# Editing a minibinder against cytochrome c-556

This site on cytochrome c-556 from Rhodopseudomonas palustris posed a mixed chemical problem. Its helices presented methionines, glycines and alanine among long, charged side chains, so a binder had to cover nonpolar surface while accommodating polar groups that favor water.

Target sequence: QQDLVDKTQKLMKDNGRNMMVLGAIAKGEKPYDQAAVDAALKQFDETAKDLPKLFPDSVKGLKPFDSKYSSSPKIWAERAKFDTEIADFAKAVDGAKGKIKDVDTLKAAMQPIGKACGNCHENFRDKEG

Starting 70-residue minibinder: MTREELEEAIKEIFKDVFGIIGEAMKNEDGKTDEQVDAIFEDEADALLSDNYDGVKNALSIEDVFRRVFA

All structures and binding effects described here were computed, and none was measured at the bench. Each variant was made from the running best and compared with it, beginning with the starting design.

## L47F/F65K

Binder Leu47, in helix 2, rested against target Met20, while binder Phe65, in helix 3, had no stable target contact. The binder bearing L47F/F65K was predicted to outperform the starting design, and both edits were kept.

The binder shifted position, with its Phe47 covering target Gly16, Arg17 and Met20 and its Lys65 grazing target Glu29. The ring plausibly filled the space above the glycine, although neither edit was tested alone.

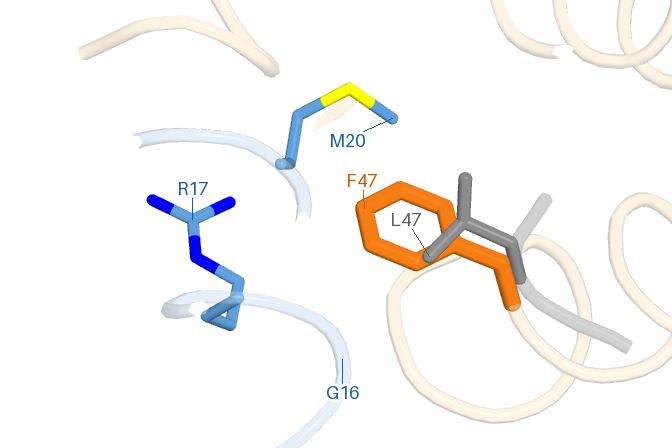
L47F beside target Gly16, Arg17 and Met20, with the old side chain gray, the new one orange and target residues blue. Here and below, any dashes link polar atoms that lie close in one sampled model; the text counts only contacts that most of the models share.

## F69L

Binder Phe69, in helix 3, lay against target Met20, Ala24 and Glu29 and made a backbone hydrogen bond to Lys30. The modeled complex suggested that F69L loosened binding, so it was dropped. Leucine kept all these contacts except target Glu29, suggesting that the ring's reach mattered.

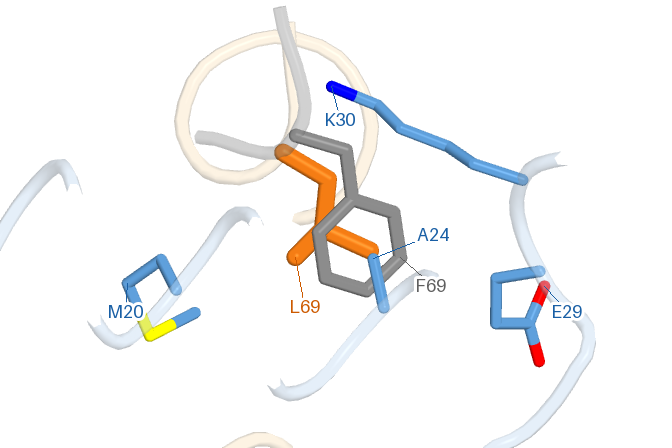
F69L with target Met20, Ala24, Glu29 and Lys30.

## G54D

Binder Gly54, in helix 2, made no lasting target contact. The prediction classed G54D as slightly affinity-enhancing, and it was carried forward. The aspartate formed a salt bridge with target Arg17, which also gained a hydrogen bond from binder Asn51. A negative charge probably suited this basic patch.

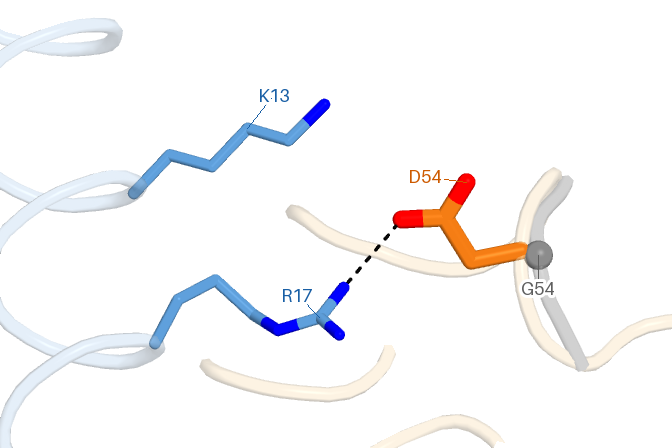
G54D near target Lys13 and Arg17.

## D29Y/A70Y

Binder Asp29, in helix 1, formed a salt bridge with target Lys115, and the binder's terminal Ala70 brushed target Arg17, Val21 and Lys30. The variant underperformed the running best in the prediction and was set aside. Binder Tyr29 still touched target Lys115, and binder Tyr70 met target Lys30. Losing the charge pair may have contributed, but the edits were not separated.

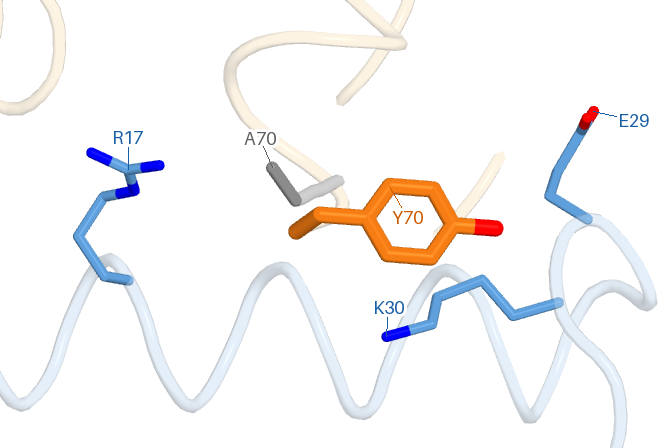
A70Y with target Arg17, Glu29 and Lys30.

## N51W

Binder Asn51, in helix 2, touched target Lys13 and Arg17 and hydrogen-bonded to the latter. Modeling suggested that N51W weakened binding, so asparagine stayed. Tryptophan touched both residues but lost the hydrogen bond, which extra bulk apparently could not replace.

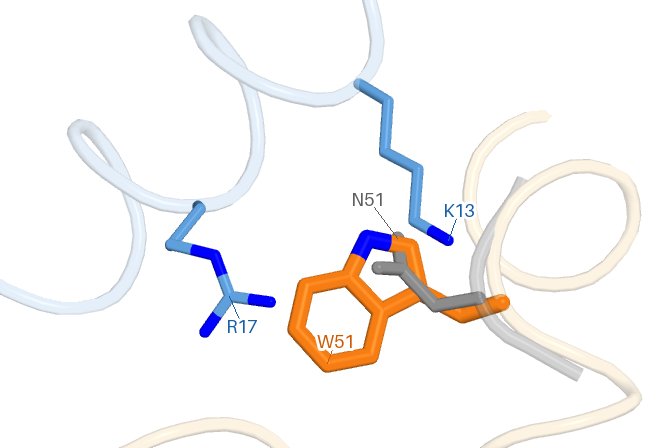
N51W beside target Lys13 and Arg17.

## I20T/M25E

In helix 1, binder Ile20 contacted target Lys107 and Met110, with a backbone hydrogen bond to Gln111, while binder Met25 leaned on target Lys115. The pair was predicted to reduce affinity and was discarded. Threonine touched only target Gln111, and glutamate met target Lys115 without forming a salt bridge. Reduced nonpolar coverage was a possible cause, attributable to either edit.

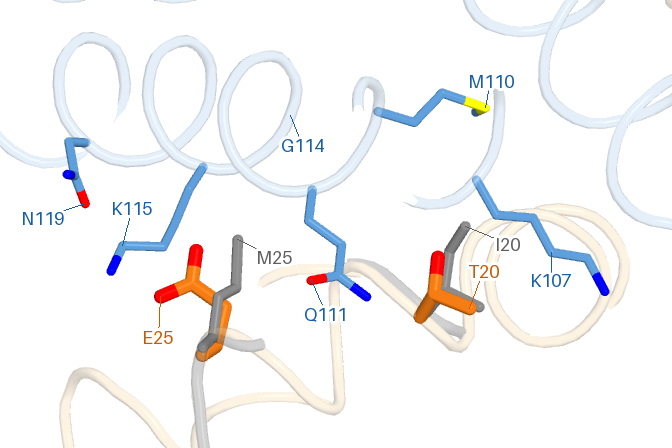
I20T/M25E with target Lys107, Met110, Gln111 and Lys115.

## R67V

Binder Arg67, in helix 3, made a backbone hydrogen bond to target Arg17. The binder bearing R67V was predicted to slightly outperform the running best, and replaced it. Valine preserved that bond, and binder Asp54 gained a salt bridge to target Lys13. Removing a positive charge near this basic patch may have eased repulsion.

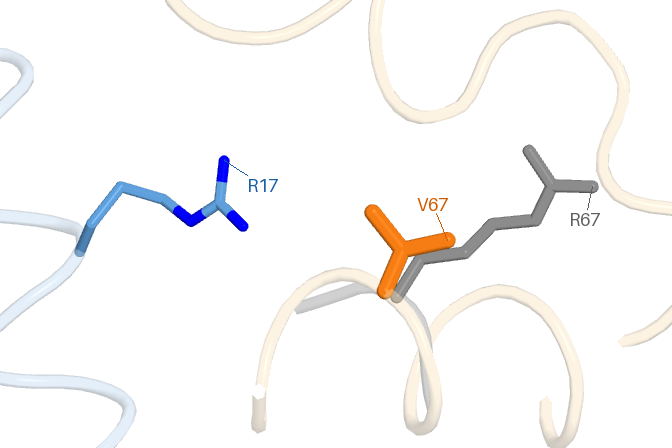
R67V beside target Arg17.

## F69Y

Binder Phe69 spanned target Met20, Ala24 and Glu29, with its backbone bond to Lys30. The modeled complex suggested that F69Y left binding essentially unchanged, and phenylalanine was retained. Tyrosine reproduced the same contacts, consistent with the ring mattering and the hydroxyl adding little.

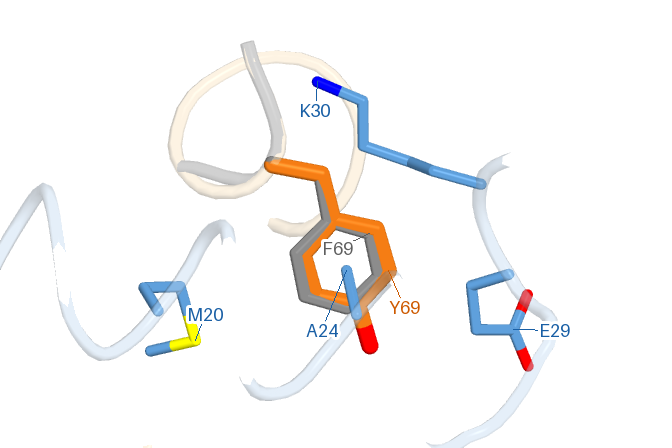
F69Y with target Met20, Ala24, Glu29 and Lys30.

## A46L

Binder Ala46, in helix 2, sat against Tyr69 on a target strand. The computation classed A46L as affinity-reducing, and it was not kept. Leucine touched target Arg125 as well as Tyr69. The larger side chain may have crowded a close approach beside a charged group.

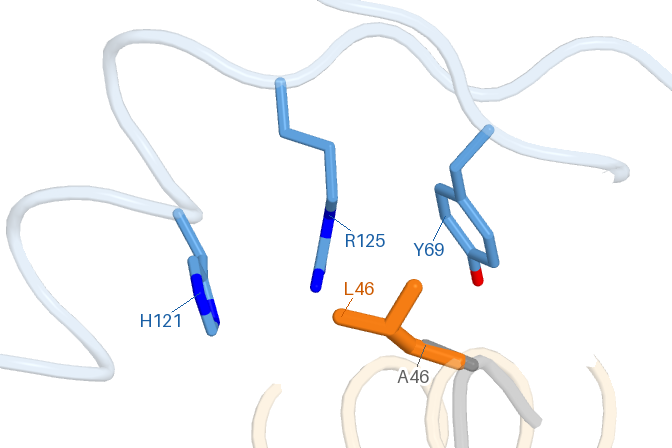
A46L among target Tyr69, His121 and Arg125.

## F47T/V68Y

Binder Phe47 covered target Gly16, Arg17 and Met20, and binder Val68, in helix 3, also touched that methionine. This variant fell far below the running best in the prediction and was rejected. Threonine made no stable target contact, while tyrosine reached target Arg17 and Met20. Losing the phenylalanine's packing seemed the likeliest cause, though V68Y could have contributed.

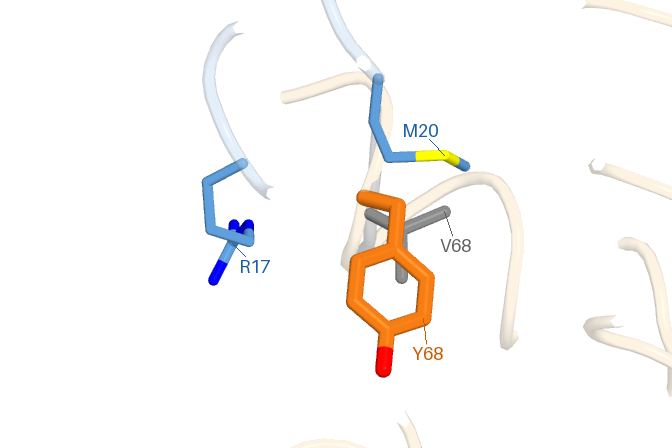
V68Y beside target Arg17 and Met20.

## I20H/D29W

Binder Ile20 engaged target Lys107, Met110 and Gln111, and binder Asp29 paired with target Lys115. Modeling indicated little change in binding with I20H/D29W, and neither edit was adopted. Histidine still touched target Lys107 and Met110, while tryptophan lay against target Gln111 and Lys115. New packing may have offset the lost salt bridge and backbone hydrogen bond.

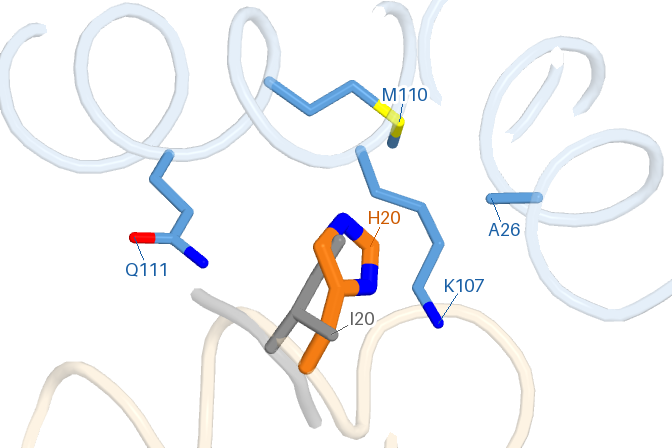
I20H with target Lys107, Met110 and Gln111.

## A46F

Binder Ala46 touched only target Tyr69. A46F was classed as lowering predicted affinity, so alanine remained. The ring added target Met12 and Arg125, but binder Asp45 lost its salt bridge to target Lys127. As with leucine, the bulk apparently cost more than the added contacts returned.

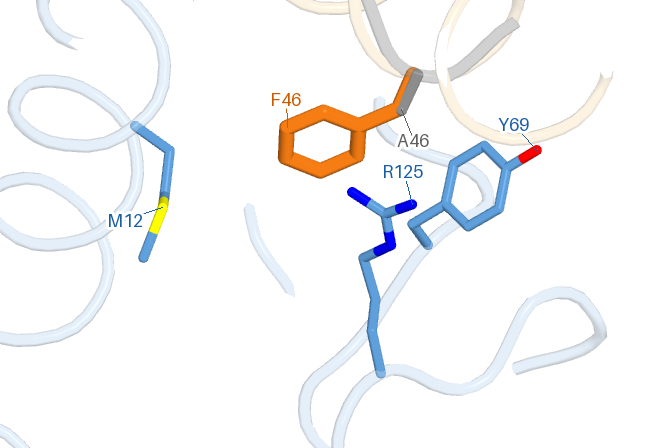
A46F among target Met12, Tyr69 and Arg125.

## D50H

Binder Asp50, in helix 2, rested against target Lys13. The binder bearing D50H was predicted to perform like the running best, which stood. Histidine touched target Met12 and Lys13 and hydrogen-bonded to Gln9. Losses elsewhere, including the bridge from binder Asp45 to target Lys127, may have balanced these gains.

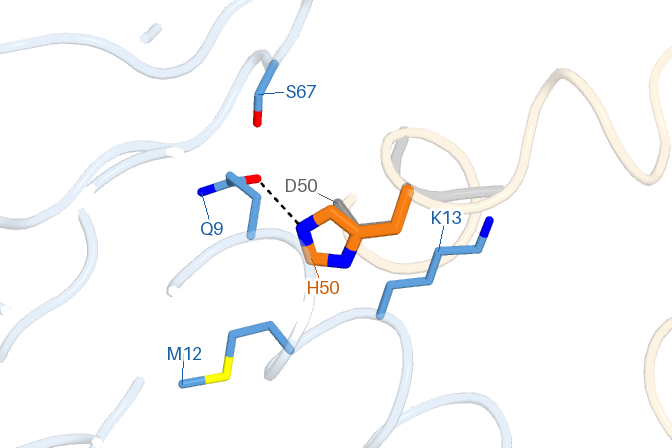
D50H with target Gln9, Met12, Lys13 and Ser67.

## A46W/D54E

Binder Ala46 abutted target Tyr69, and binder Asp54 bridged target Lys13 and Arg17. The modeled complex pointed to looser binding, and both edits were dropped. Tryptophan contacted target Tyr69 and Arg125, while glutamate paired only with target Lys13. Crowding, the missing salt bridge or both could have been responsible.

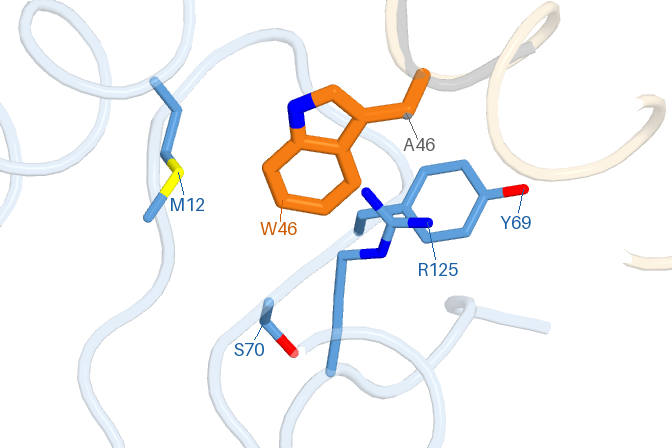
A46W with target Met12, Tyr69, Ser70 and Arg125.

## E43V/N51Y

Binder Glu43, in helix 2, hydrogen-bonded to target His121 and formed a salt bridge with Arg125. Binder Asn51 engaged target Lys13 and Arg17. The prediction classed the pair as strongly affinity-reducing, and it was discarded.

Valine merely touched target His121. Tyrosine kept the packing but exchanged the hydrogen bond to target Arg17 for one to the Lys13 backbone. Disrupting polar links to both arginines was probably costly, although each edit's share was unresolved.

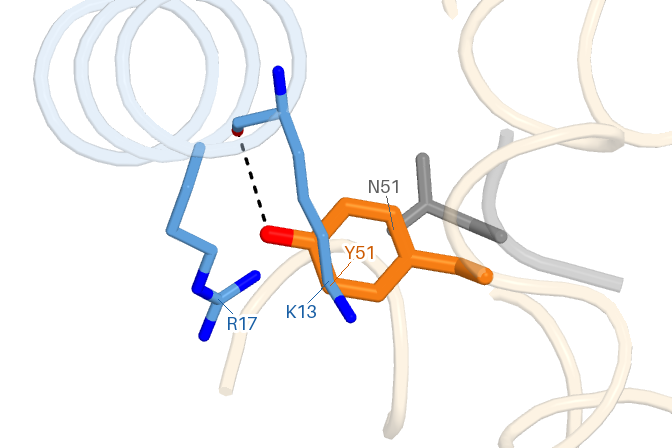
N51Y beside target Lys13 and Arg17.

## D50Y

Binder Asp50 contacted target Lys13 alone. In the prediction, the D50Y variant roughly matched the running best and was not adopted. Tyrosine spread across target Gln9, Met12 and Lys13. Together with the histidine result, this suggested that extra contact here was tolerated but worth little.

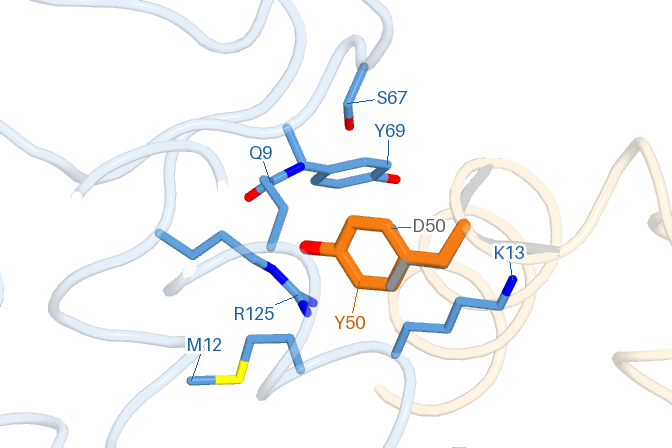
D50Y with target Gln9, Met12, Lys13 and nearby residues.

## I21L/F69Y

Binder Ile21, in helix 1, lay against target Met110 and Gly114, while binder Phe69 covered target Met20, Ala24 and Glu29. Modeling suggested weaker binding, and the pair was set aside. Tyrosine preserved the ring's contacts, but leucine left both of isoleucine's partners for target Gln111. Since F69Y alone had appeared neutral, I21L was the likelier cause, perhaps through its different branching.

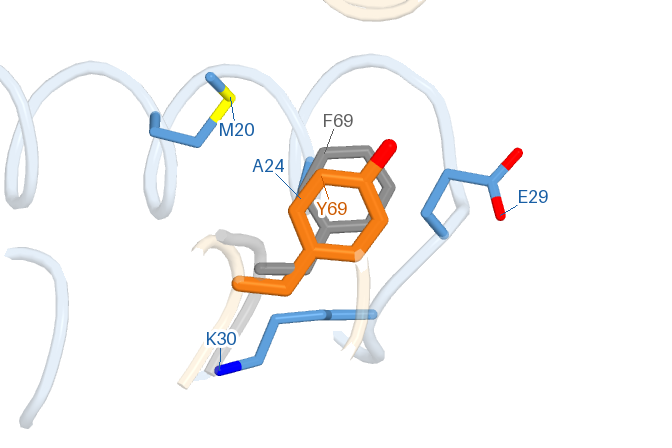
F69Y with target Met20, Ala24, Glu29 and Lys30.

## N51F

Binder Asn51 lay against target Lys13 and Arg17, hydrogen-bonding to the arginine. N51F was computed to be affinity-reducing and was not kept. Phenylalanine touched both residues without that bond, and binder Asp54 lost its bridge to target Lys13. Every aromatic replacement had lost the bond to target Arg17, suggesting a preference for a compact polar side chain.

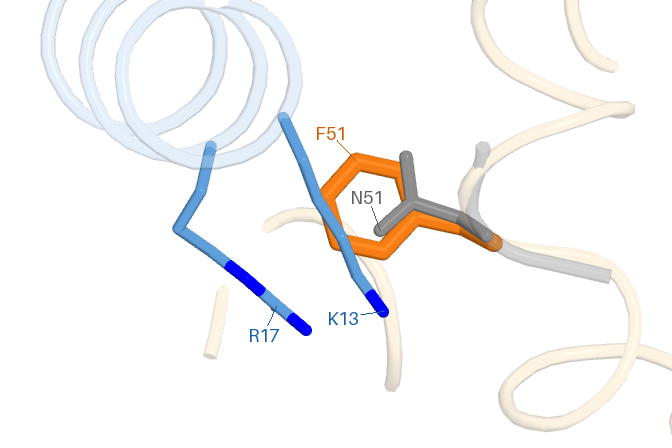
N51F beside target Lys13 and Arg17.

## The overall best: L47F/F65K/G54D/R67V

Final sequence: MTREELEEAIKEIFKDVFGIIGEAMKNEDGKTDEQVDAIFEDEADAFLSDNYDDVKNALSIEDVKRVVFA

This design was predicted to be far better than the start, with moderate confidence in its modeled interface.

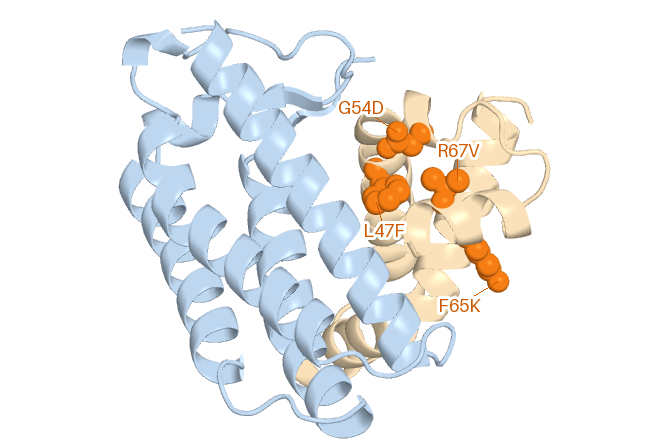
The final complex, with the target pale blue, the binder pale orange and side chains that differ from the start as orange spheres.

## What this target wants from a binder

The predictions favored aromatic coverage around target Met20, supplied by binder Phe47 and by phenylalanine or tyrosine at binder position 69. At a second nonpolar patch, around target Met110, they favored keeping binder Ile20 and Ile21, though that evidence came from paired edits.

Near target Lys13 and Arg17, they favored compact polar or acidic partners, namely binder Asn51 and Asp54, and slightly preferred valine to arginine at binder position 67. Binder Glu43 appeared worth preserving opposite target His121 and Arg125, while binder position 50 tolerated rings without benefit.

The changes to avoid in the binder were enlarging Ala46, placing an aromatic residue at position 51, and removing the ring at position 69 or, probably, 47. Touching more of the target was not enough to improve predicted binding, which seemed to depend on matching each side chain's size and polarity to its surroundings.